# A helical minibinder for a halobacterial TrkA-N domain protein

The target is a TrkA-N domain protein from Halobacteria.

Target sequence: MRKDIIVVGAGRVGRRVVESLDSDRQRIAVVEPNADTCQQLSTKHKRVIQGDGTAPETMDRAGLADADVVAALTDDTEINLAVCEMAREHAPDARTVLRIARDGERDYGYRSFVDSTVYPAAAGASVAVEQITSE

Starting binder: DPPTKLEKLIIMIIARIKRRIARYRREIRELARAGGPDAPRQIRKLRRYLRDALGDLRDMKELLRFEIRERRRRARQQQ

Structure prediction before any mutation:
Amino acid sequence: MRKDIIVVGAGRVGRRVVESLDSDRQRIAVVEPNADTCQQLSTKHKRVIQGDGTAPETMDRAGLADADVVAALTDDTEINLAVCEMAREHAPDARTVLRIARDGERDYGYRSFVDSTVYPAAAGASVAVEQITSE
Amino acid sequence: DPPTKLEKLIIMIIARIKRRIARYRREIRELARAGGPDAPRQIRKLRRYLRDALGDLRDMKELLRFEIRERRRRARQQQ
Repeated sequence: MRKDIIVVGAGRVGRRVVESLDSDRQRIAVVEPNADTCQQLSTKHKRVIQGDGTAPETMDRAGLADADVVAALTDDTEINLAVCEMAREHAPDARTVLRIARDGERDYGYRSFVDSTVYPAAAGASVAVEQITSE
Repeated sequence: DPPTKLEKLIIMIIARIKRRIARYRREIRELARAGGPDAPRQIRKLRRYLRDALGDLRDMKELLRFEIRERRRRARQQQ
């Protein structure tokens, strides 16, 4: 069964998640504000939307209304929370994956309750892929 | 020690979740009272949304408590 997945943020975590997803079995849209990052992603991925993931217009272009999963994986927890809240309000059928990111990755003080924010970006990407693909 | 920008955002999100929970509960009651051929399907969908919102509320309250505790810990360590 094919899933429509929106990944918000193509920094260290989001890029690894996008690269780890099986594009034959999932339909992936990547939302990223940085033009250079979007250009790099577009060499391998068909659905790269340049824009601010907190802007409703950007998420409409990413296909929010039909999304099965919205994964907010930027390095900014405030952006990630806003994206997930938008998804809950406007696409309540979608599963949301929330990354809790902290200022400075060397500070892992949140280990007790958020798995994706308490380890290096590579480890956080692995956990996010598991949450996106779980049944 | 005043709340952080992140704490204020979480508080706002909690308020939005509470309003959404109240809305779903109201819609379920109205569909159950009015009936109709599609009401059982719509109620099942709304109950799923309600379950998700209740989980979100729990998660956001836990996040807020953690953020407040961390802010207070940092303030003590700067003495």

All structures and binding outcomes here are computed predictions, not experimental measurements.

## The first helix and the target's glutamates

Trial 1 combines I10V and I13Y in the binder's first helix with R74H in its second. There is reason to expect much weaker binding. Binder Ile13 originally rests on target Leu81, which Ile10 grazes, while Arg74 has no lasting partner. The variant cannot be placed reliably, so crowding by the tyrosine is only a possibility.

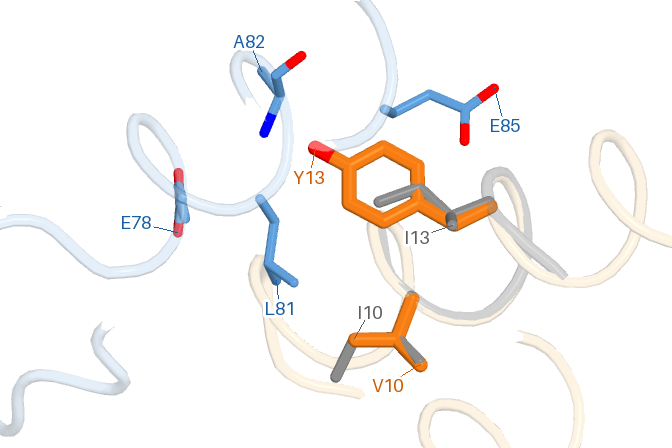
I13Y and I10V laid onto the earlier pose near target Leu81 and Glu85, with old side chains gray, new ones orange and target residues blue. Throughout, dashed lines are the polar contacts of just the one model drawn; only those that persist from model to model count as bonds in the text.

With R23D, F66E and R74P, in trial 2, the binder is predicted to bind far less avidly. Its new Glu66 pairs with target Arg106 and Arg111, but reversing the charge at position 23 removes a salt bridge to target Glu89. Proline may also disturb the second helix.

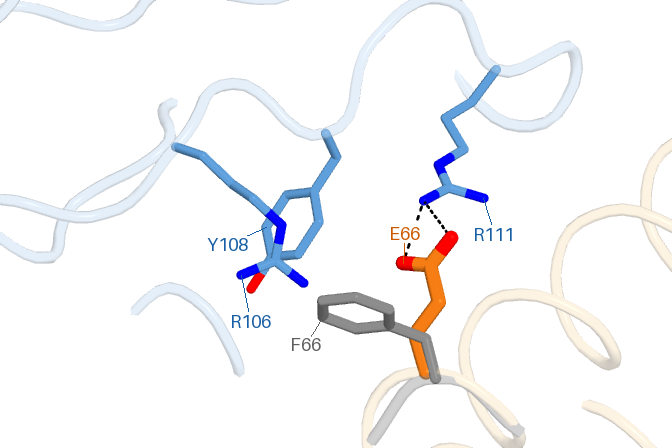
F66E beside target Arg106, Tyr108 and Arg111, with the old binder laid onto the new pose.

The R16K variant of trial 3 looks like a better binder in the predictions. The lysine still lies against target Glu85 but lacks the arginine's salt bridge, so the contacts do not explain the gain. This variant becomes the parent, the best design so far, on which further substitutions are made.

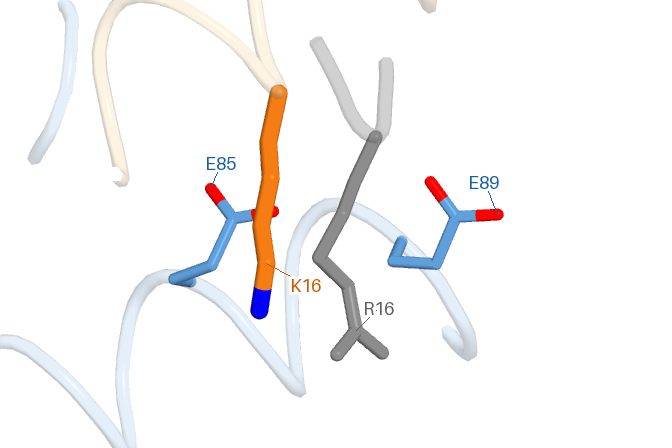
R16K beside target Glu85 and Glu89.

In trial 4, L9H, R20F and R74D are expected to weaken binding greatly. The parent's Leu9 covers target Glu78 and Leu81, and its Arg20 bridges target Glu85 and Glu89. No dependable complex emerges, but histidine is more polar than leucine, and phenylalanine cannot form ion pairs.

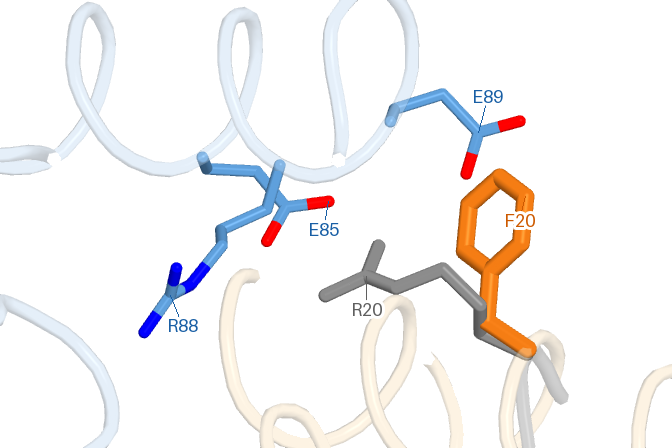
R20F laid onto the earlier pose near target Glu85, Arg88 and Glu89.

## Around target Leu81 and Phe113

With I13W, R20K, D59N and F66Y, in trial 5, predicted binding is much less avid. Binder Trp13 meets target Leu81 and Glu85 but loses the isoleucine's contact with Phe113. Binder Lys20 keeps none of the arginine's salt bridges, suggesting that positive charge alone is insufficient there.

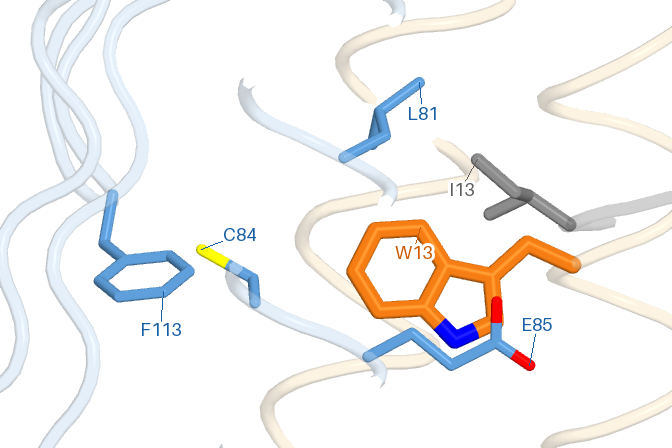
I13W among target Leu81, Glu85 and Phe113.

Trial 6's variant, with I13L, K16H and M60K, is modelled as a far worse binder than the parent, and its placement is uncertain. The parent's Ile13 and Met60 converge from different helices on target Leu81 and Phe113. Burying a lysine against this nonpolar surface is plausibly costly.

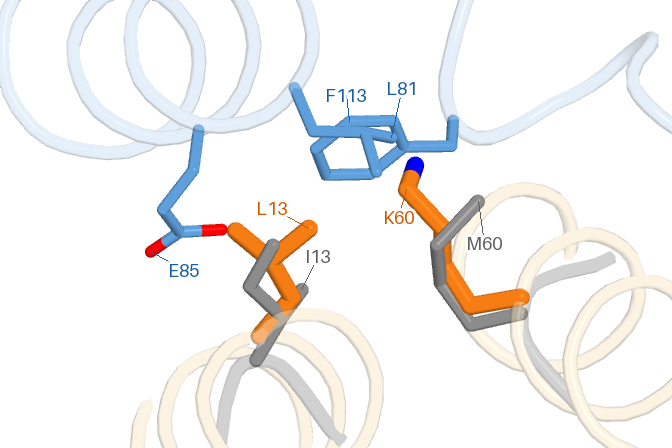
M60K and I13L laid onto the earlier pose near target Leu81 and Phe113.

Trial 7 brings I13M, D56L and M60F, and there is reason to expect much weaker binding. The parent's Asp56 touches target Phe113 and forms a salt bridge with target Arg88, which leucine cannot do. Without a trustworthy structure, the new contacts remain unknown.

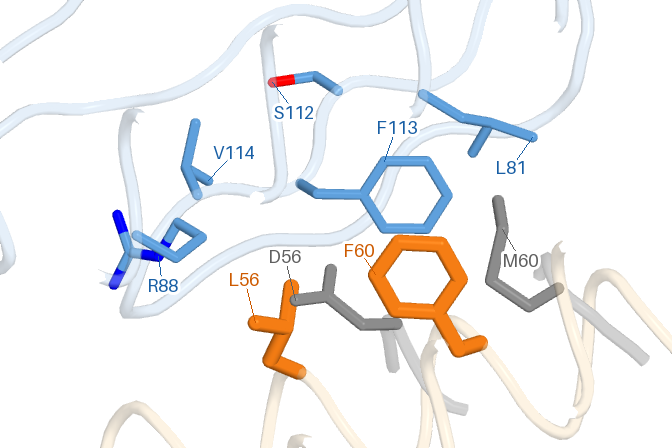
D56L and M60F near target Leu81, Arg88 and Phe113.

With D59E, M60F and F66E, all in the second helix, the binder of trial 8 is predicted to bind far less avidly. Its Phe60 meets target Phe113, but the binder shifts, and its positions 9, 13 and 60 all lose their packing against target Leu81. The rigid ring may fit less well than flexible methionine.

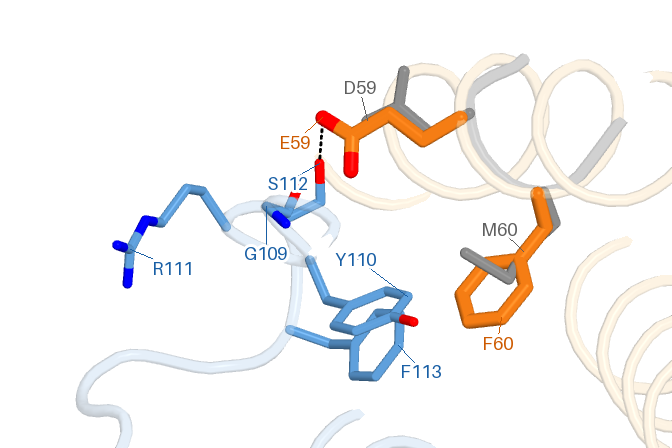
D59E and M60F near target Ser112 and Phe113, with the old binder laid onto the new pose.

The I13F, D56Y and M60V variant of trial 9 looks worse than the parent in predicted binding. In a shifted pose, binder Phe13 spreads over target Leu81, Ala82, Glu85 and Phe113, and binder Tyr56 hydrogen-bonds to Glu85. This broader coverage apparently cannot offset losses that include the salt bridge to target Arg88 and position 60's contact with Leu81.

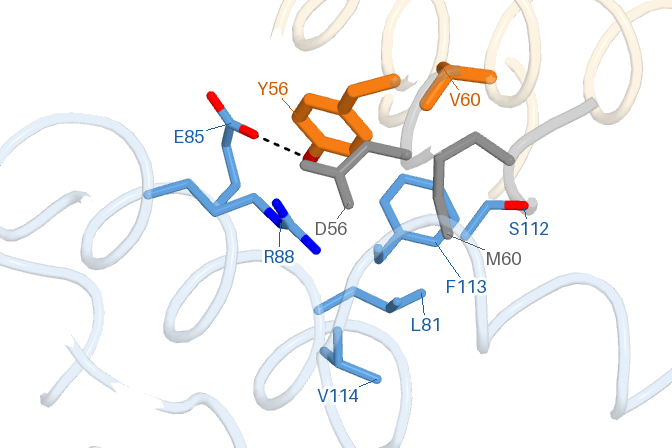
D56Y and M60V near target Glu85, Arg88 and Phe113.

In trial 10, I10W, R23T and G55Y are expected to make binding much weaker. Large rings replace binder residues with little or no target contact, and threonine cannot keep the salt bridge to target Glu89. The modelled complex is too uncertain to separate crowding from lost charge.

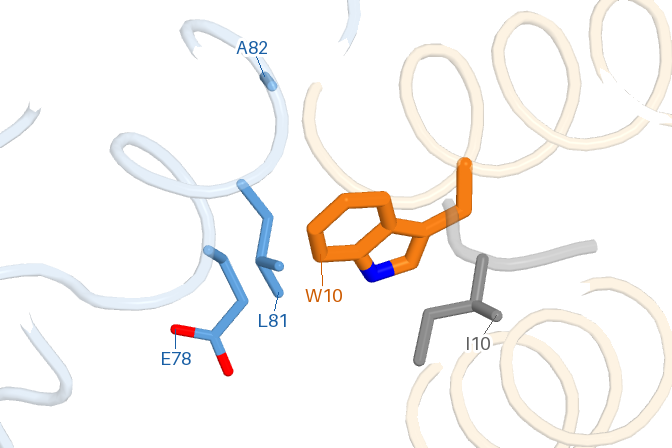
I10W near target Glu78, Leu81 and Ala82.

With R20K, D59N and M60L, in trial 11, the binder is computed to bind far less avidly. Its Leu60 lies on target Ser112 and Phe113 and leaves Leu81. Binder Lys20 again only brushes target Arg88, and, as in trial 5, binder Arg23 also loses its pairing with target Glu89.

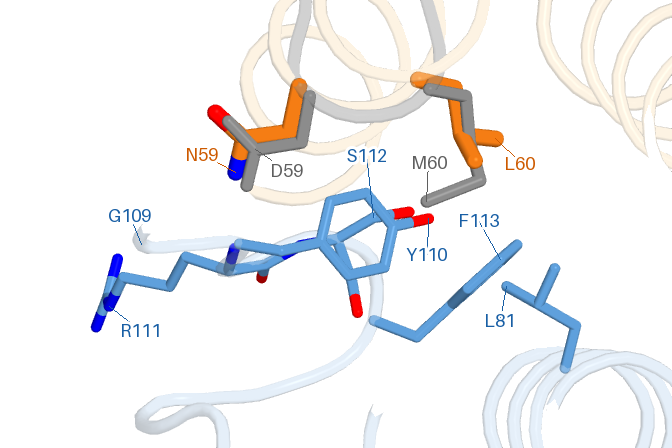
D59N and M60L near target Leu81, Ser112 and Phe113.

## The second helix and the target's Tyr108 loop

Trial 12's variant, with D59N, L63I and E67V, is predicted to be a better binder and becomes the parent. Binder Asn59 hydrogen-bonds to the backbone of target Ser112. Binder Ile63 and Val67 settle on target Tyr108, giving up their predecessors' contacts with target Leu81 and Arg102. As the pose shifts, binder Leu6 also reaches Tyr108, and binder Glu70 pairs with target Arg106. Nonpolar packing around the tyrosine ring is a likely benefit, though no substitution is tested alone.

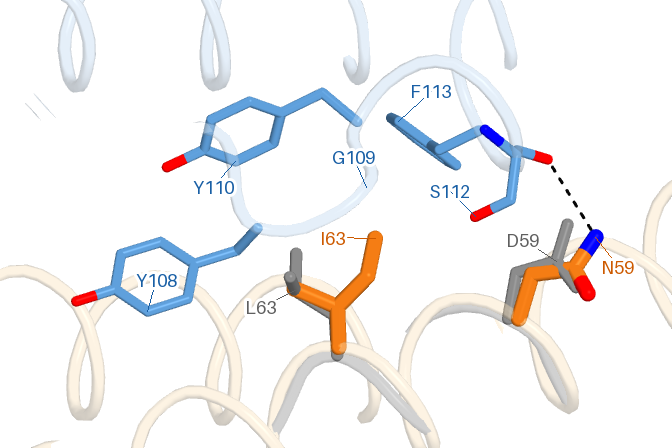
L63I and D59N near target Tyr108 and Ser112, with the old binder laid onto the new pose.

Trial 13 adds L9V, I10L, M60I and F66E. There is reason to expect stronger binding, and all four are carried forward. Binder Val9 keeps target Glu78 but releases Leu81, which binder Leu10 only skims, and binder Ile60 stays on target Phe113. The new Glu66 retains contact with target Tyr108 and pairs with Arg106. F66E also appears in trials 2 and 8, so any benefit may depend on the pose and the accompanying substitutions.

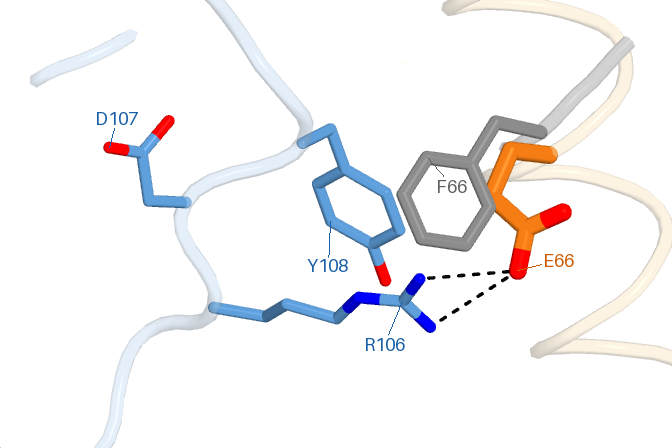
F66E beside target Arg106 and Tyr108.

With E66R alone, in trial 14, the binder is expected to bind much as before, and the parent is kept. Binder Arg66 gives up the salt bridge to target Arg106 but still rests on target Tyr108 and hydrogen-bonds to its backbone. That salt bridge therefore seems replaceable.

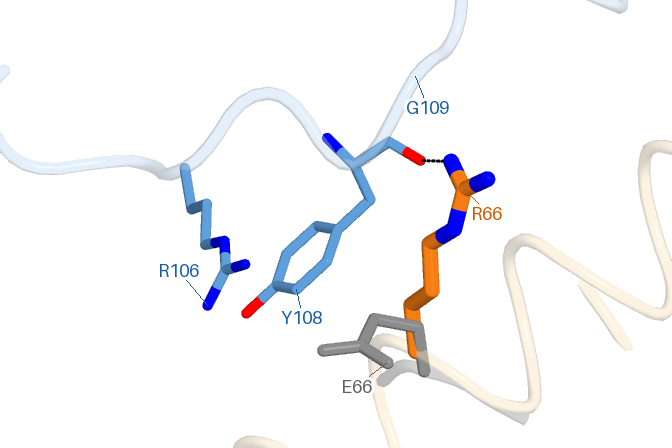
E66R beside target Arg106, Tyr108 and Gly109.

The A53S, N59E and E70D variant of trial 15 looks neither better nor worse in the predictions and is not adopted. Binder Ser53, like the alanine, makes no persistent contact, and Glu59 keeps a hydrogen bond to target Ser112. The shorter Asp70 still pairs with target Arg106 and also bonds to Tyr108.

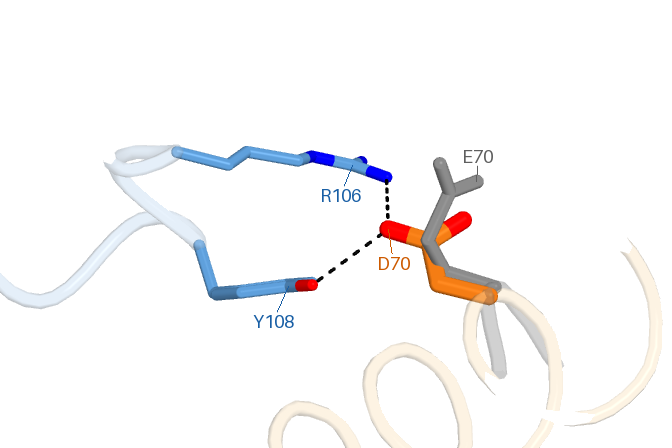
E70D beside target Arg106 and Tyr108.

Trial 16 isolates N59E, which is expected to make binding neither appreciably stronger nor weaker. The glutamate accepts backbone hydrogen bonds from target Arg111, Ser112 and Phe113, where asparagine engages only Ser112. The cost of stripping water from a charged group may cancel the gain. The parent keeps Asn59.

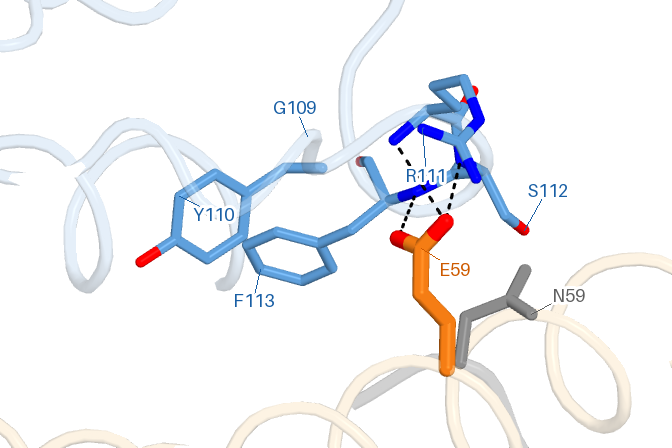
N59E beside target Arg111, Ser112 and Phe113.

## Across both binder helices

With K5Q, R20S and E70F, in trial 17, the binder is predicted to bind far less avidly and has no well-defined position. The replaced residues form salt bridges with target Asp76, Glu85 and Arg106, respectively. Neutralizing them together probably removes anchors from both helices.

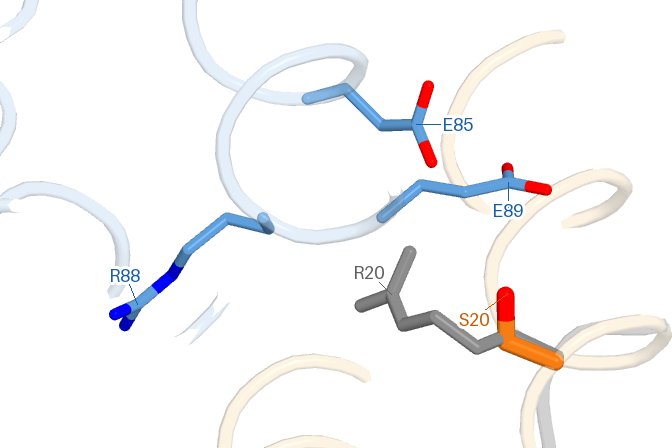
R20S laid onto the earlier pose near target Glu85, Arg88 and Glu89.

Trial 18's variant, with K5T, Y49W and I63Y, is modelled as a worse binder than the parent. Binder Thr5 loses the salt bridge to target Asp76, while Trp49 preserves contacts with target Pro92 and Asp93. Binder Tyr63 reaches target Leu81 and Ile100 but leaves Tyr108, as does binder Leu6. The added packing seems not to repay these losses.

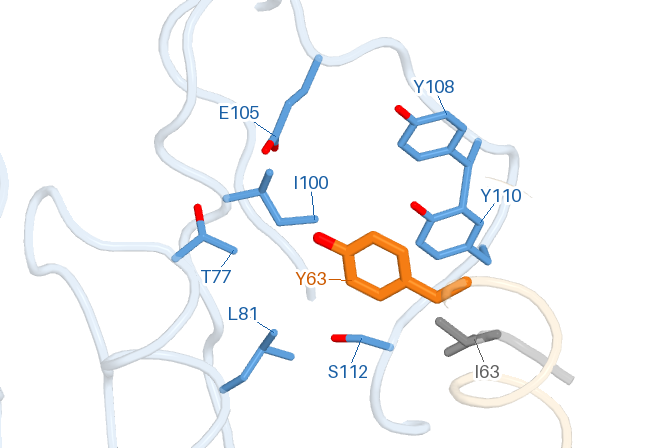
I63Y among target Leu81, Ile100, Tyr108 and Tyr110.

Trial 19 combines D56Y, I60M, I63Y and V67I, and there is reason to expect much weaker binding. Binder Tyr56 offers target Arg88 a hydrogen bond in place of a salt bridge, and Met60 stays on target Phe113. Binder Tyr63 bonds to target Asp107, but binder positions 6, 63 and 67 all lose target Tyr108, again suggesting that this cluster matters.

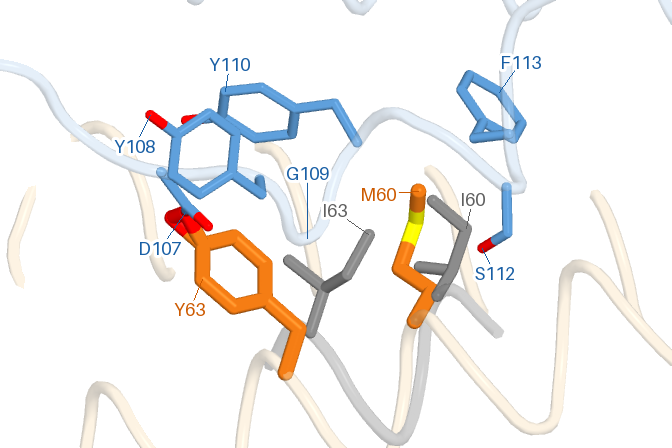
I63Y and I60M near target Asp107, Tyr108 and Phe113.

## The whole interface

The best design comes from trial 13 and is predicted to bind far better than the start. It carries L9V, I10L, R16K, D59N, M60I, L63I, F66E and E67V.

Final binder: DPPTKLEKVLIMIIAKIKRRIARYRREIRELARAGGPDAPRQIRKLRRYLRDALGDLRNIKEILREVIRERRRRARQQQ

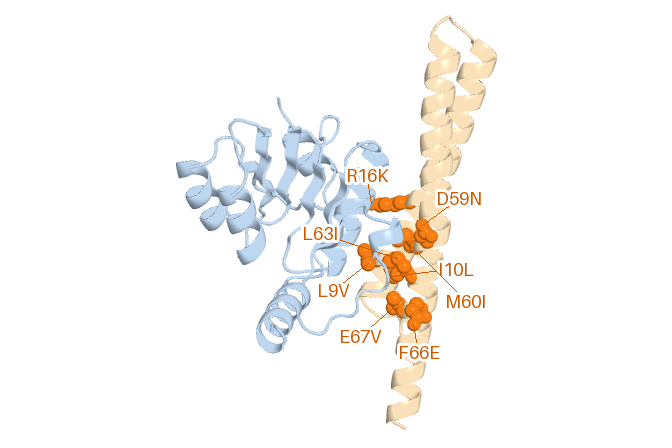
The final complex, with the target pale blue, the binder pale orange and side chains that differ from the start as orange spheres.

The predictions favor aliphatic side chains of moderate size at the nonpolar contacts: binder Ile13 on target Leu81, Ile60 on target Phe113, and Leu6, Ile63 and Val67 around target Tyr108.

Around these they favor complementary charges. Binder Lys5 pairs with target Asp76, Lys16 and Arg20 with target Glu85, Arg23 with target Glu89, Asp56 with target Arg88, and Glu70 with target Arg106. Binder Arg48 and Tyr49 hold target Asp93. There is latitude along the second helix, where position 59 accepts asparagine or glutamate, position 66 glutamate or arginine, and position 70 either acid.

The predictions disfavor aromatic rings at binder positions 13, 56, 60 and 63, lysine at 60, and replacement of Arg20, Arg23 or Asp56. These cautions come from combined substitutions, so each is an inference. Added contacts are a poor guide on their own, since several variants gain them while surrendering salt bridges or the packing around target Tyr108.